Design review of a nanobody against a Bacillales cupin protein

The target was a cupin type-2 domain-containing protein from Bacillales, possibly a single domain of it.

Target sequence: MKRLLPFMSASDGKDAGGTAANDNVSAFYFEENGGIPNNPFLPVLIYHGVFKGRTDEIEKVFQKNNWGNNWVWTIFPYHHFHSNSHEVIAVRSGHAKVQLGGPQGKIFTISEGDCVLMPAGTGHKRIESGGGFAVTGGYPGGQDYDTQMRADETLRENIRKTGMPETDPVFGKNGPLFSYWTPEPGGKAG

Starting nanobody sequence: EVQLLESGGGEVQPGGSLRLSCAASGFTGPILISSWYRQAPGKQREWVSTIFSDGGTVYAESVKGRFTISRDNAKNTLYLQMSSLRAEDTAVYYCAKALPGTLPKPGRPEGYNYWGQGTLVTVKP

Backbone model:
């Protein structure tokens, strides 16, 4: 229970237009299913409403926190994942139903100001959308990334080798990401 | 043979409207992604809008609220309705389509399997 819906205090409290120190971040774990590997160790994080009223700042915030290679687009309408990078998206406009974690995963409604952090391997698919739905994406260090639709052992190894980011894409060095994401014990470097 | 043929370009006054068409023929399988791109003289090809197989759409910020992408599956035709046209919209407009197994990155022309020849839109000063 605590791993699924913990409350988090913002350590770098921003009072200008900011919410209370206990902004909600939700965490969801997904096991491999339907050819989608997901991440066996790291949860998907949903930052509820963190950009509401300030979606014009999304790219600047991602870049400040070293989540680059940004774009504005949508989410593909089929299950896919990135094996060699984590991905963050934030909703700039509109709303969508998205299925995270593969065909047996969970459907979420996301809307303007929401932010979704997906560890390497996380399946994602847009089920439906409206209101001019668009997202801004980003990747740790601005790295390039693959797009895949079905796991194999090489892709699972890529997922295991994808290291921790240096910063939370929304909150920086001491953000909620580091409360949920820990390196796998006994994992092999390189 | 797969072919994409754009039409509907021309000269228009500022504030005017045009509807571009892209007729597709020769496809033997499903189309996942259909997009409009444009290229002004001396500039790189720029993404304009995308429609996905499920009907979802996304627009470049510079055209949002002024342009509408749509399609007619019975006619195998992609459309771009352009309104409130400005001088900076002057460009050759291209349609592009991606098949299953090819996954273009957002805003990047790489990964589209097929491109049309283009249709010129000129917005007079």
């Amino acid at each position: 229970m605590k791993r699924l819906l913990p409350f988090m205090s913002a350590s770098d409290g921003k009072d200008a237009g900011g919410t209370a120190a206990n902004d909600n971040v939700s965490a969801f774990y997904f096991e491999e299913n339907g050819g989608i590997p997901n991440n066996p160790f790291l949860p998907v994080l949903i930052y509820h409403g963190v950009f509401k009223g300030r979606t014009d700042e999304i790219e600047k915030v991602f870049q400040k926190n070293n989540w680059g290679n940004n774009w504005v687009w949508t989410i593909f309408p089929y299950h896919h994942f990135h094996s060699n990078s984590h991905e963050v998206i934030a909703v700039r406009s509109g709303h969508a139903k998205v299925q995270l974690g593969g065909p047996q995963g969970k459907i979420f409604t996301i809307s303007e100001g929401d932010c979704v952090l997906m560890p390497a391997g996380t399946g994602h698919k847009r089920i439906e959308s409206g209101g001019g739905f668009a997202v801004t994406g980003g990747y740790p260090g601005g790295q390039d990334y693959d797009t895949q639709m079905r796991a194999d052992e090489t892709l699972r190894e890529n997922i295991r080798k994808t290291g921790m980011p240096e910063t939370d894409p929304v909150f920086g060095k001491n953000g909620p990401l580091f409360s949920y994401w820990t390196p796998e014990p006994g994992g092999k470097a390189g | 043979e797969v072919q994409l043929l754009e039409s509907g370009g021309g000269e228009v006054q500022p504030g005017g409207s045009l509807r571009l068409s892209c007729a597709a023929s020769g496809f033997t399988g499903p189309i996942l992604i259909s997009s409009w791109y444009r290229q002004a003289p001396g500039k790189q090809r720029e993404w304009v809008s995308t429609i996905f197989s499920d009907g979802g759409t996304v627009y470049a910020e510079s055209v949002k609220g002024r342009f509408t992408i749509s399609r007619d599956n019975a006619k195998n035709t992609l459309y771009l309705q352009m309104s409130s046209l400005r001088a900076e919209d002057t460009a050759v407009y291209y349609c592009a389509k991606a098949l299953p197994g090819t996954l273009p990155k957002p805003g990047r022309p790489e990964g589209y399997n097929y491109w049309g020849q283009g249709t010129l839109v000129t917005v007079k000063p």

The site was largely aromatic. It ran from target W71 and W73 on a strand into a loop bearing F76, P77, Y78 and H80, with R126 nearby and a second loop supplying D144, Y145, T147 and M149. Numbering is sequential along each chain and follows no antibody scheme. All structures and binding changes came from a computational model assessing predicted interfaces, and none was measured. Each mutant was compared with the parent sequence, meaning the best binder up to that point.

Carrying S53K in CDR2, the first mutant was predicted to bind the target less readily and was dropped. Binder S53 had made no steady contact, and with lysine there the model could not place the nanobody reliably. A long, positive side chain may have been unwelcome at a site that included target R126.

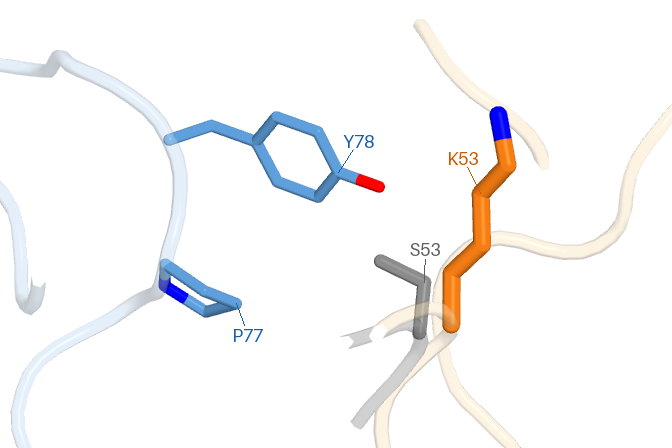
S53K is shown near target P77 and Y78, with the old side chain gray, the new one orange and target residues blue. The close-ups each come from a single predicted structure, whose polar contacts are dashed; a bond that most other predictions lack is treated as absent in the text.

With S53T, the modelled complex stayed about as stable as before, and the parent sequence was retained. Threonine kept the hydroxyl and added a methyl group, but like serine it found no lasting partner on the target.

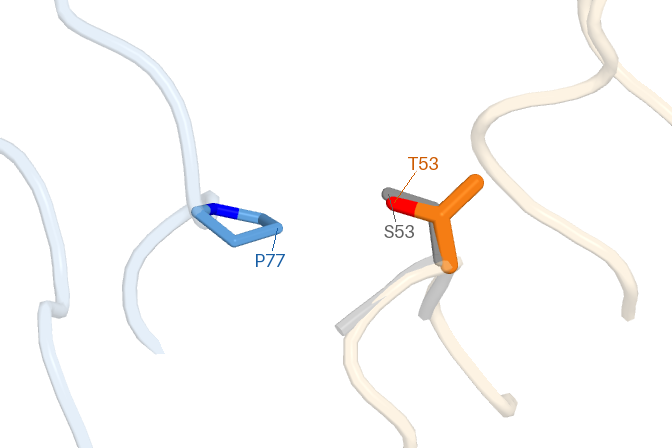
S53T is shown beside target P77.

S53D rendered the binder more potent in the prediction and was carried forward. The aspartate only grazed target P77, which seemed too little to explain the gain. Taken with lysine and threonine, it suggested that this part of CDR2 preferred negative charge.

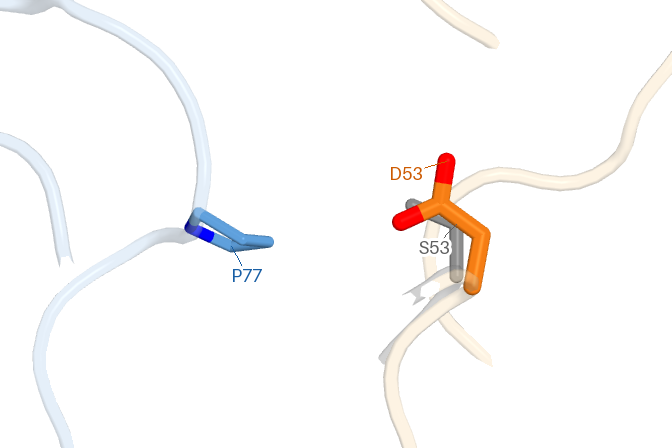
S53D is shown beside target P77.

According to the structural model, P106I in CDR3 decreased binding, so proline stayed. Both residues lay against target W71 and W73, but isoleucine shifted the pose. Binder I33 moved from target F76 to W73 and binder L32 gained target F76 and P77, while binder F52 and L103 lost target P77 and M149, respectively. Proline's ring probably held the loop in shape as well as fitting against the tryptophans.

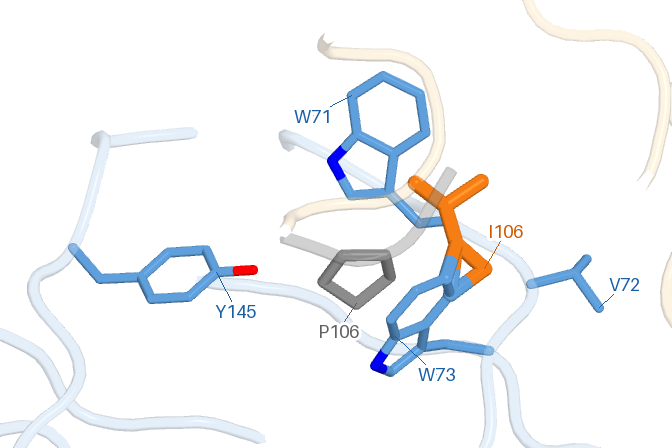
P106I is shown with target W71, V72, W73 and Y145.

With G107L in CDR3, the mutant was predicted to rank above the parent sequence as a binder, and it became the new parent. Glycine had scarcely reached target W73, whereas leucine packed against it, plausibly covering more of the broad indole ring. Target Y78 also gained a backbone hydrogen bond with binder L32 and packing from binder I33 and F52. The salt bridge between binder D54 and target R126 was lost.

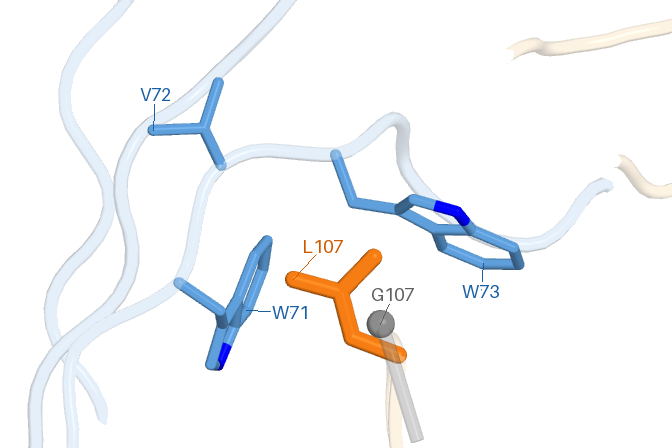
G107L is shown with target W71, V72 and W73.

Bearing P104Y in CDR3, the next mutant was expected to bind less readily and was set aside. Proline had rested on target F76, but the larger tyrosine hardly met it, and the pose moved. Binder L32 lost its hydrogen bond to target Y78, and binder I33 and F52 came off target Y78 and F76, respectively. New contacts, including a salt bridge from binder D53 to target R126, apparently did not compensate.

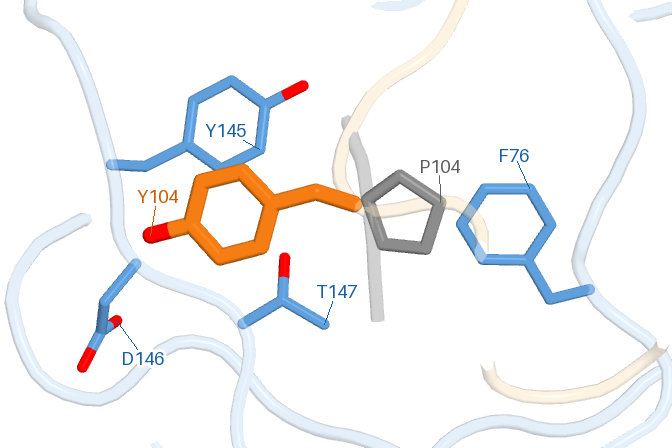
P104Y is shown with target F76, Y145, D146 and T147.

Owing to I33V in CDR1 and L99G in CDR3, the computed complex strengthened, and both substitutions entered the parent sequence. The shorter valine kept isoleucine's contact with target F76 but no longer reached Y78, and binder D53 lost a hydrogen bond to that tyrosine. Binder position 99 had no steady contact before or after. The contacts did not explain the gain, and neither substitution was tested alone.

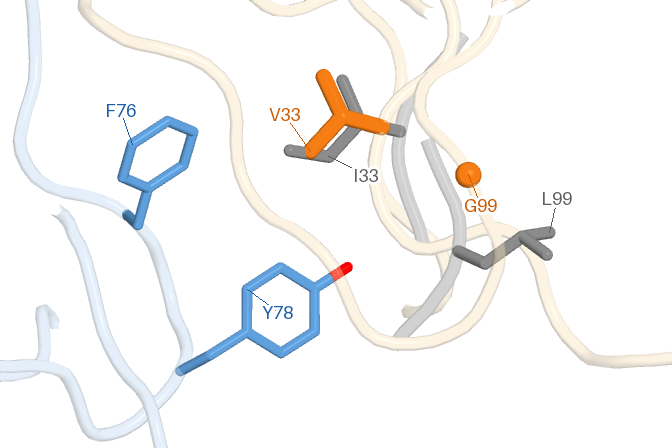
I33V and L99G are shown with target F76 and Y78.

D54M in CDR2 left the binder far less potent in the model and was rejected. The aspartate had only brushed target P77 and Y78, yet with methionine no dependable pose emerged. Its value may have lain in its charge or in shaping the loop.

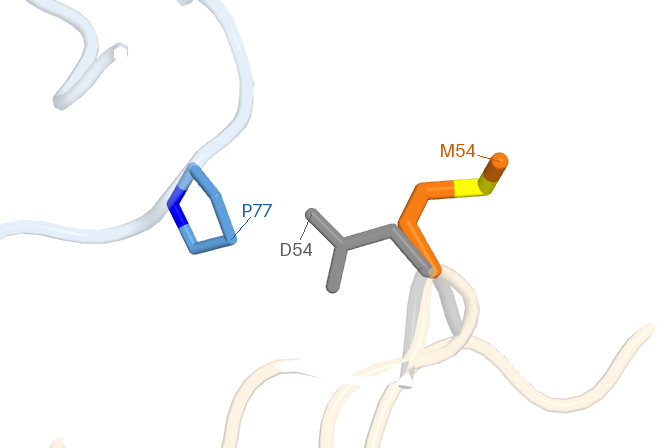
D54M is overlaid on the parent's pose near target P77.

In the structural model, D54W sharply decreased binding and was also discarded. Tryptophan offered a large ring in place of aspartate's light contact with target P77 and Y78, but the nanobody could not be positioned with confidence. An aromatic neighborhood was evidently not enough to make another ring useful.

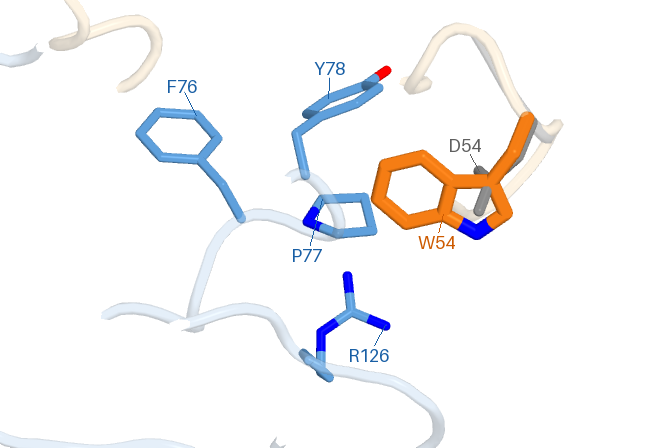
D54W is overlaid on the parent's pose with target F76, P77, Y78 and R126.

With D53W, the mutant's predicted binding ranked far below that of the parent sequence, which kept its aspartate. By this stage binder D53 packed against target Y78 and shared a backbone hydrogen bond with it. Tryptophan preserved the packing but gave up the bond and the negative charge, consistent with the earlier preference for aspartate here.

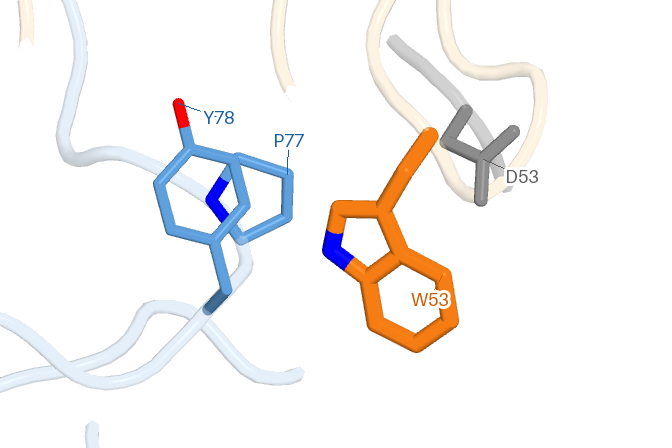
D53W is shown with target P77 and Y78.

Carrying L32V in CDR1, the binder was predicted to engage the target far less readily, so leucine remained. Valine kept both the backbone hydrogen bond and the packing with target Y78 but lost target M149. Leucine's extra reach probably let it span the two target loops, making one carbon unusually costly to remove.

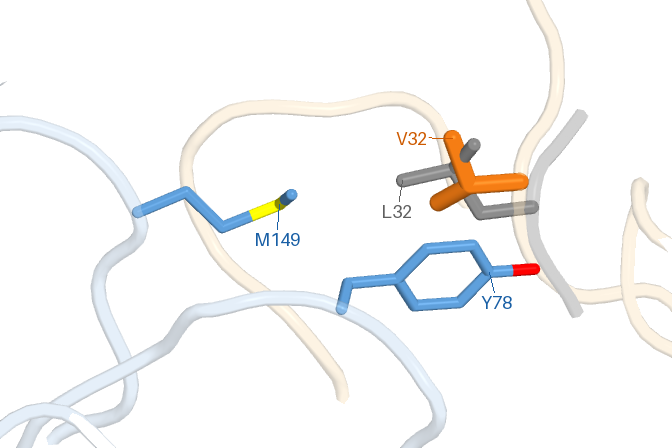
L32V is shown with target Y78 and M149.

Owing to K105P in CDR3, the modelled complex weakened greatly, and the substitution was not kept. Lysine had formed a salt bridge with target D144, hydrogen-bonded to the backbone of Y145 and lain against that residue. Proline, lacking both the length and the charge, made no steady contact. The pose shifted, costing binder L32 its hydrogen bond to target Y78 and its contact with M149, and taking binder F52 off target F76. New salt bridges from binder D53 and D54 to target R126 did not rescue it.

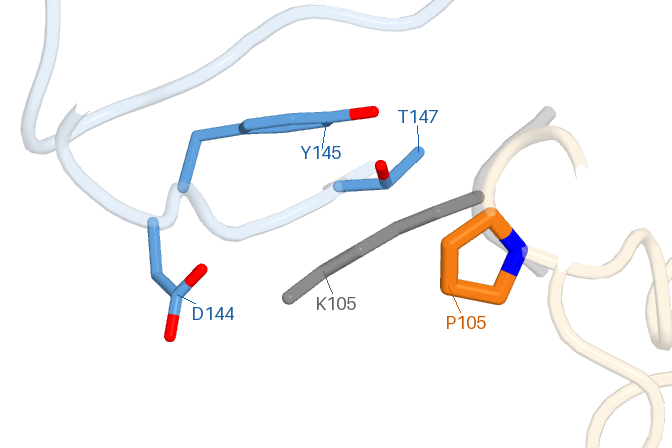
K105P is shown with target D144, Y145 and T147.

F52Q and D53Y together rendered the binder far less potent by prediction, and neither was adopted. Binder F52 had packed across target W73, F76, P77 and Y78, while binder D53 held Y78, but the mutant had no reliable pose. Trading a central aromatic ring for a polar amide was a plausible cause, although its effect could not be separated from the loss of the aspartate.

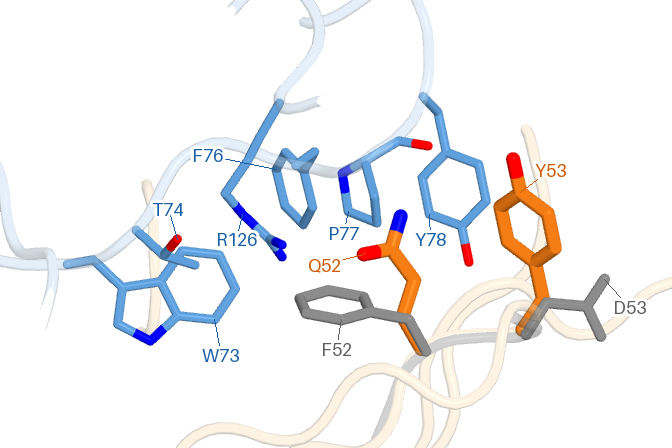
F52Q and D53Y are overlaid on the parent's pose with target W73, T74, F76, P77, Y78 and R126.

According to the model, D54S greatly decreased binding, and the parent sequence stood. Aspartate's glancing contacts with target P77 and Y78 again gave way to an uncertain pose. Because small, polar serine failed along with methionine and tryptophan, bulk alone could not be the explanation. The carboxylate itself seemed to matter, though the contacts did not show why.

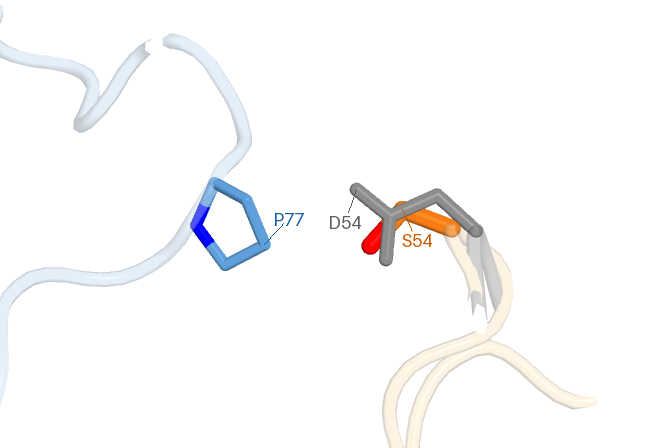
D54S is overlaid on the parent's pose near target P77.

With T50M in CDR2 and K105L in CDR3, the mutant was expected to rank far below the parent sequence as a binder and was dropped. Binder T50 had sat against target W73, and binder K105 had engaged target D144 and Y145. The mutant yielded no trustworthy pose. Leucine could not have supplied the salt bridge, but crowding by methionine may also have contributed.

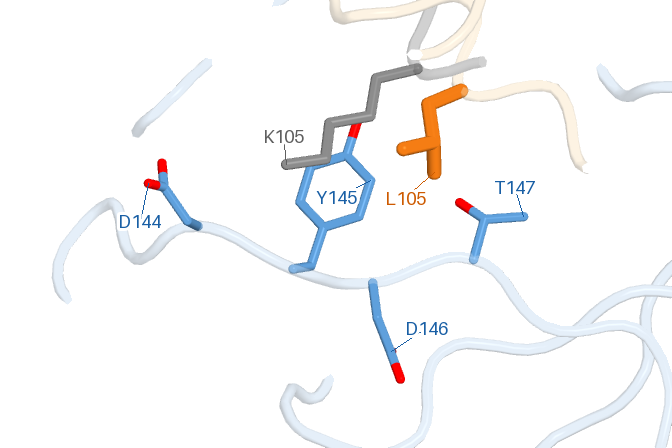
K105L is shown with target D144, Y145, D146 and T147.

The best design overall carried I33V, S53D, L99G and G107L. It was predicted to bind far better than the starting nanobody, and its interface was modelled with confidence.

Final sequence: EVQLLESGGGEVQPGGSLRLSCAASGFTGPILVSSWYRQAPGKQREWVSTIFDDGGTVYAESVKGRFTISRDNAKNTLYLQMSSLRAEDTAVYYCAKAGPGTLPKPLRPEGYNYWGQGTLVTVKP

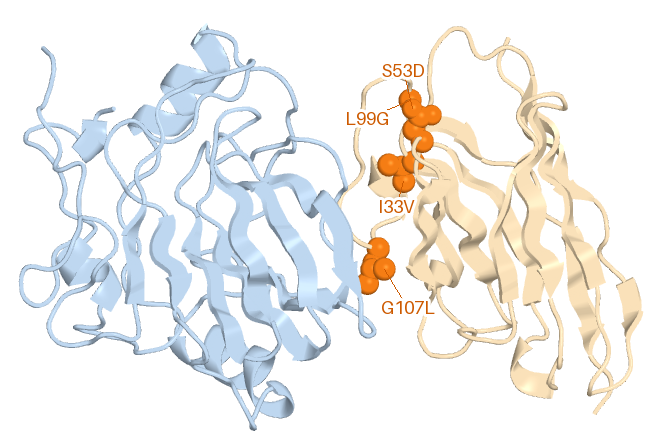
The final complex is shown with the target pale blue, the binder pale orange and side chains that differ from the start as orange spheres.

The predictions favored a binder that covered the target's aromatic residues with well-fitted, mostly nonpolar side chains. Target W73 was met by binder W47, T50, F52, V58, P106 and L107, with leucine preferred to glycine at 107. Target F76 was met by binder V33, F52, L103 and P104, while binder L32 and L103 each reached both target Y78 and M149. Around this core, the model favored aspartates at binder 53 and 54 and a long, positive side chain at 105, which joined binder R108 in pairing with target D144. It disfavored shortening binder L32, replacing P104 or P106 with larger residues, putting lysine or a bulky aromatic at 53, and removing the charge at 54 or 105. Binder F52 and T50 looked worth keeping, although each was changed only alongside another substitution.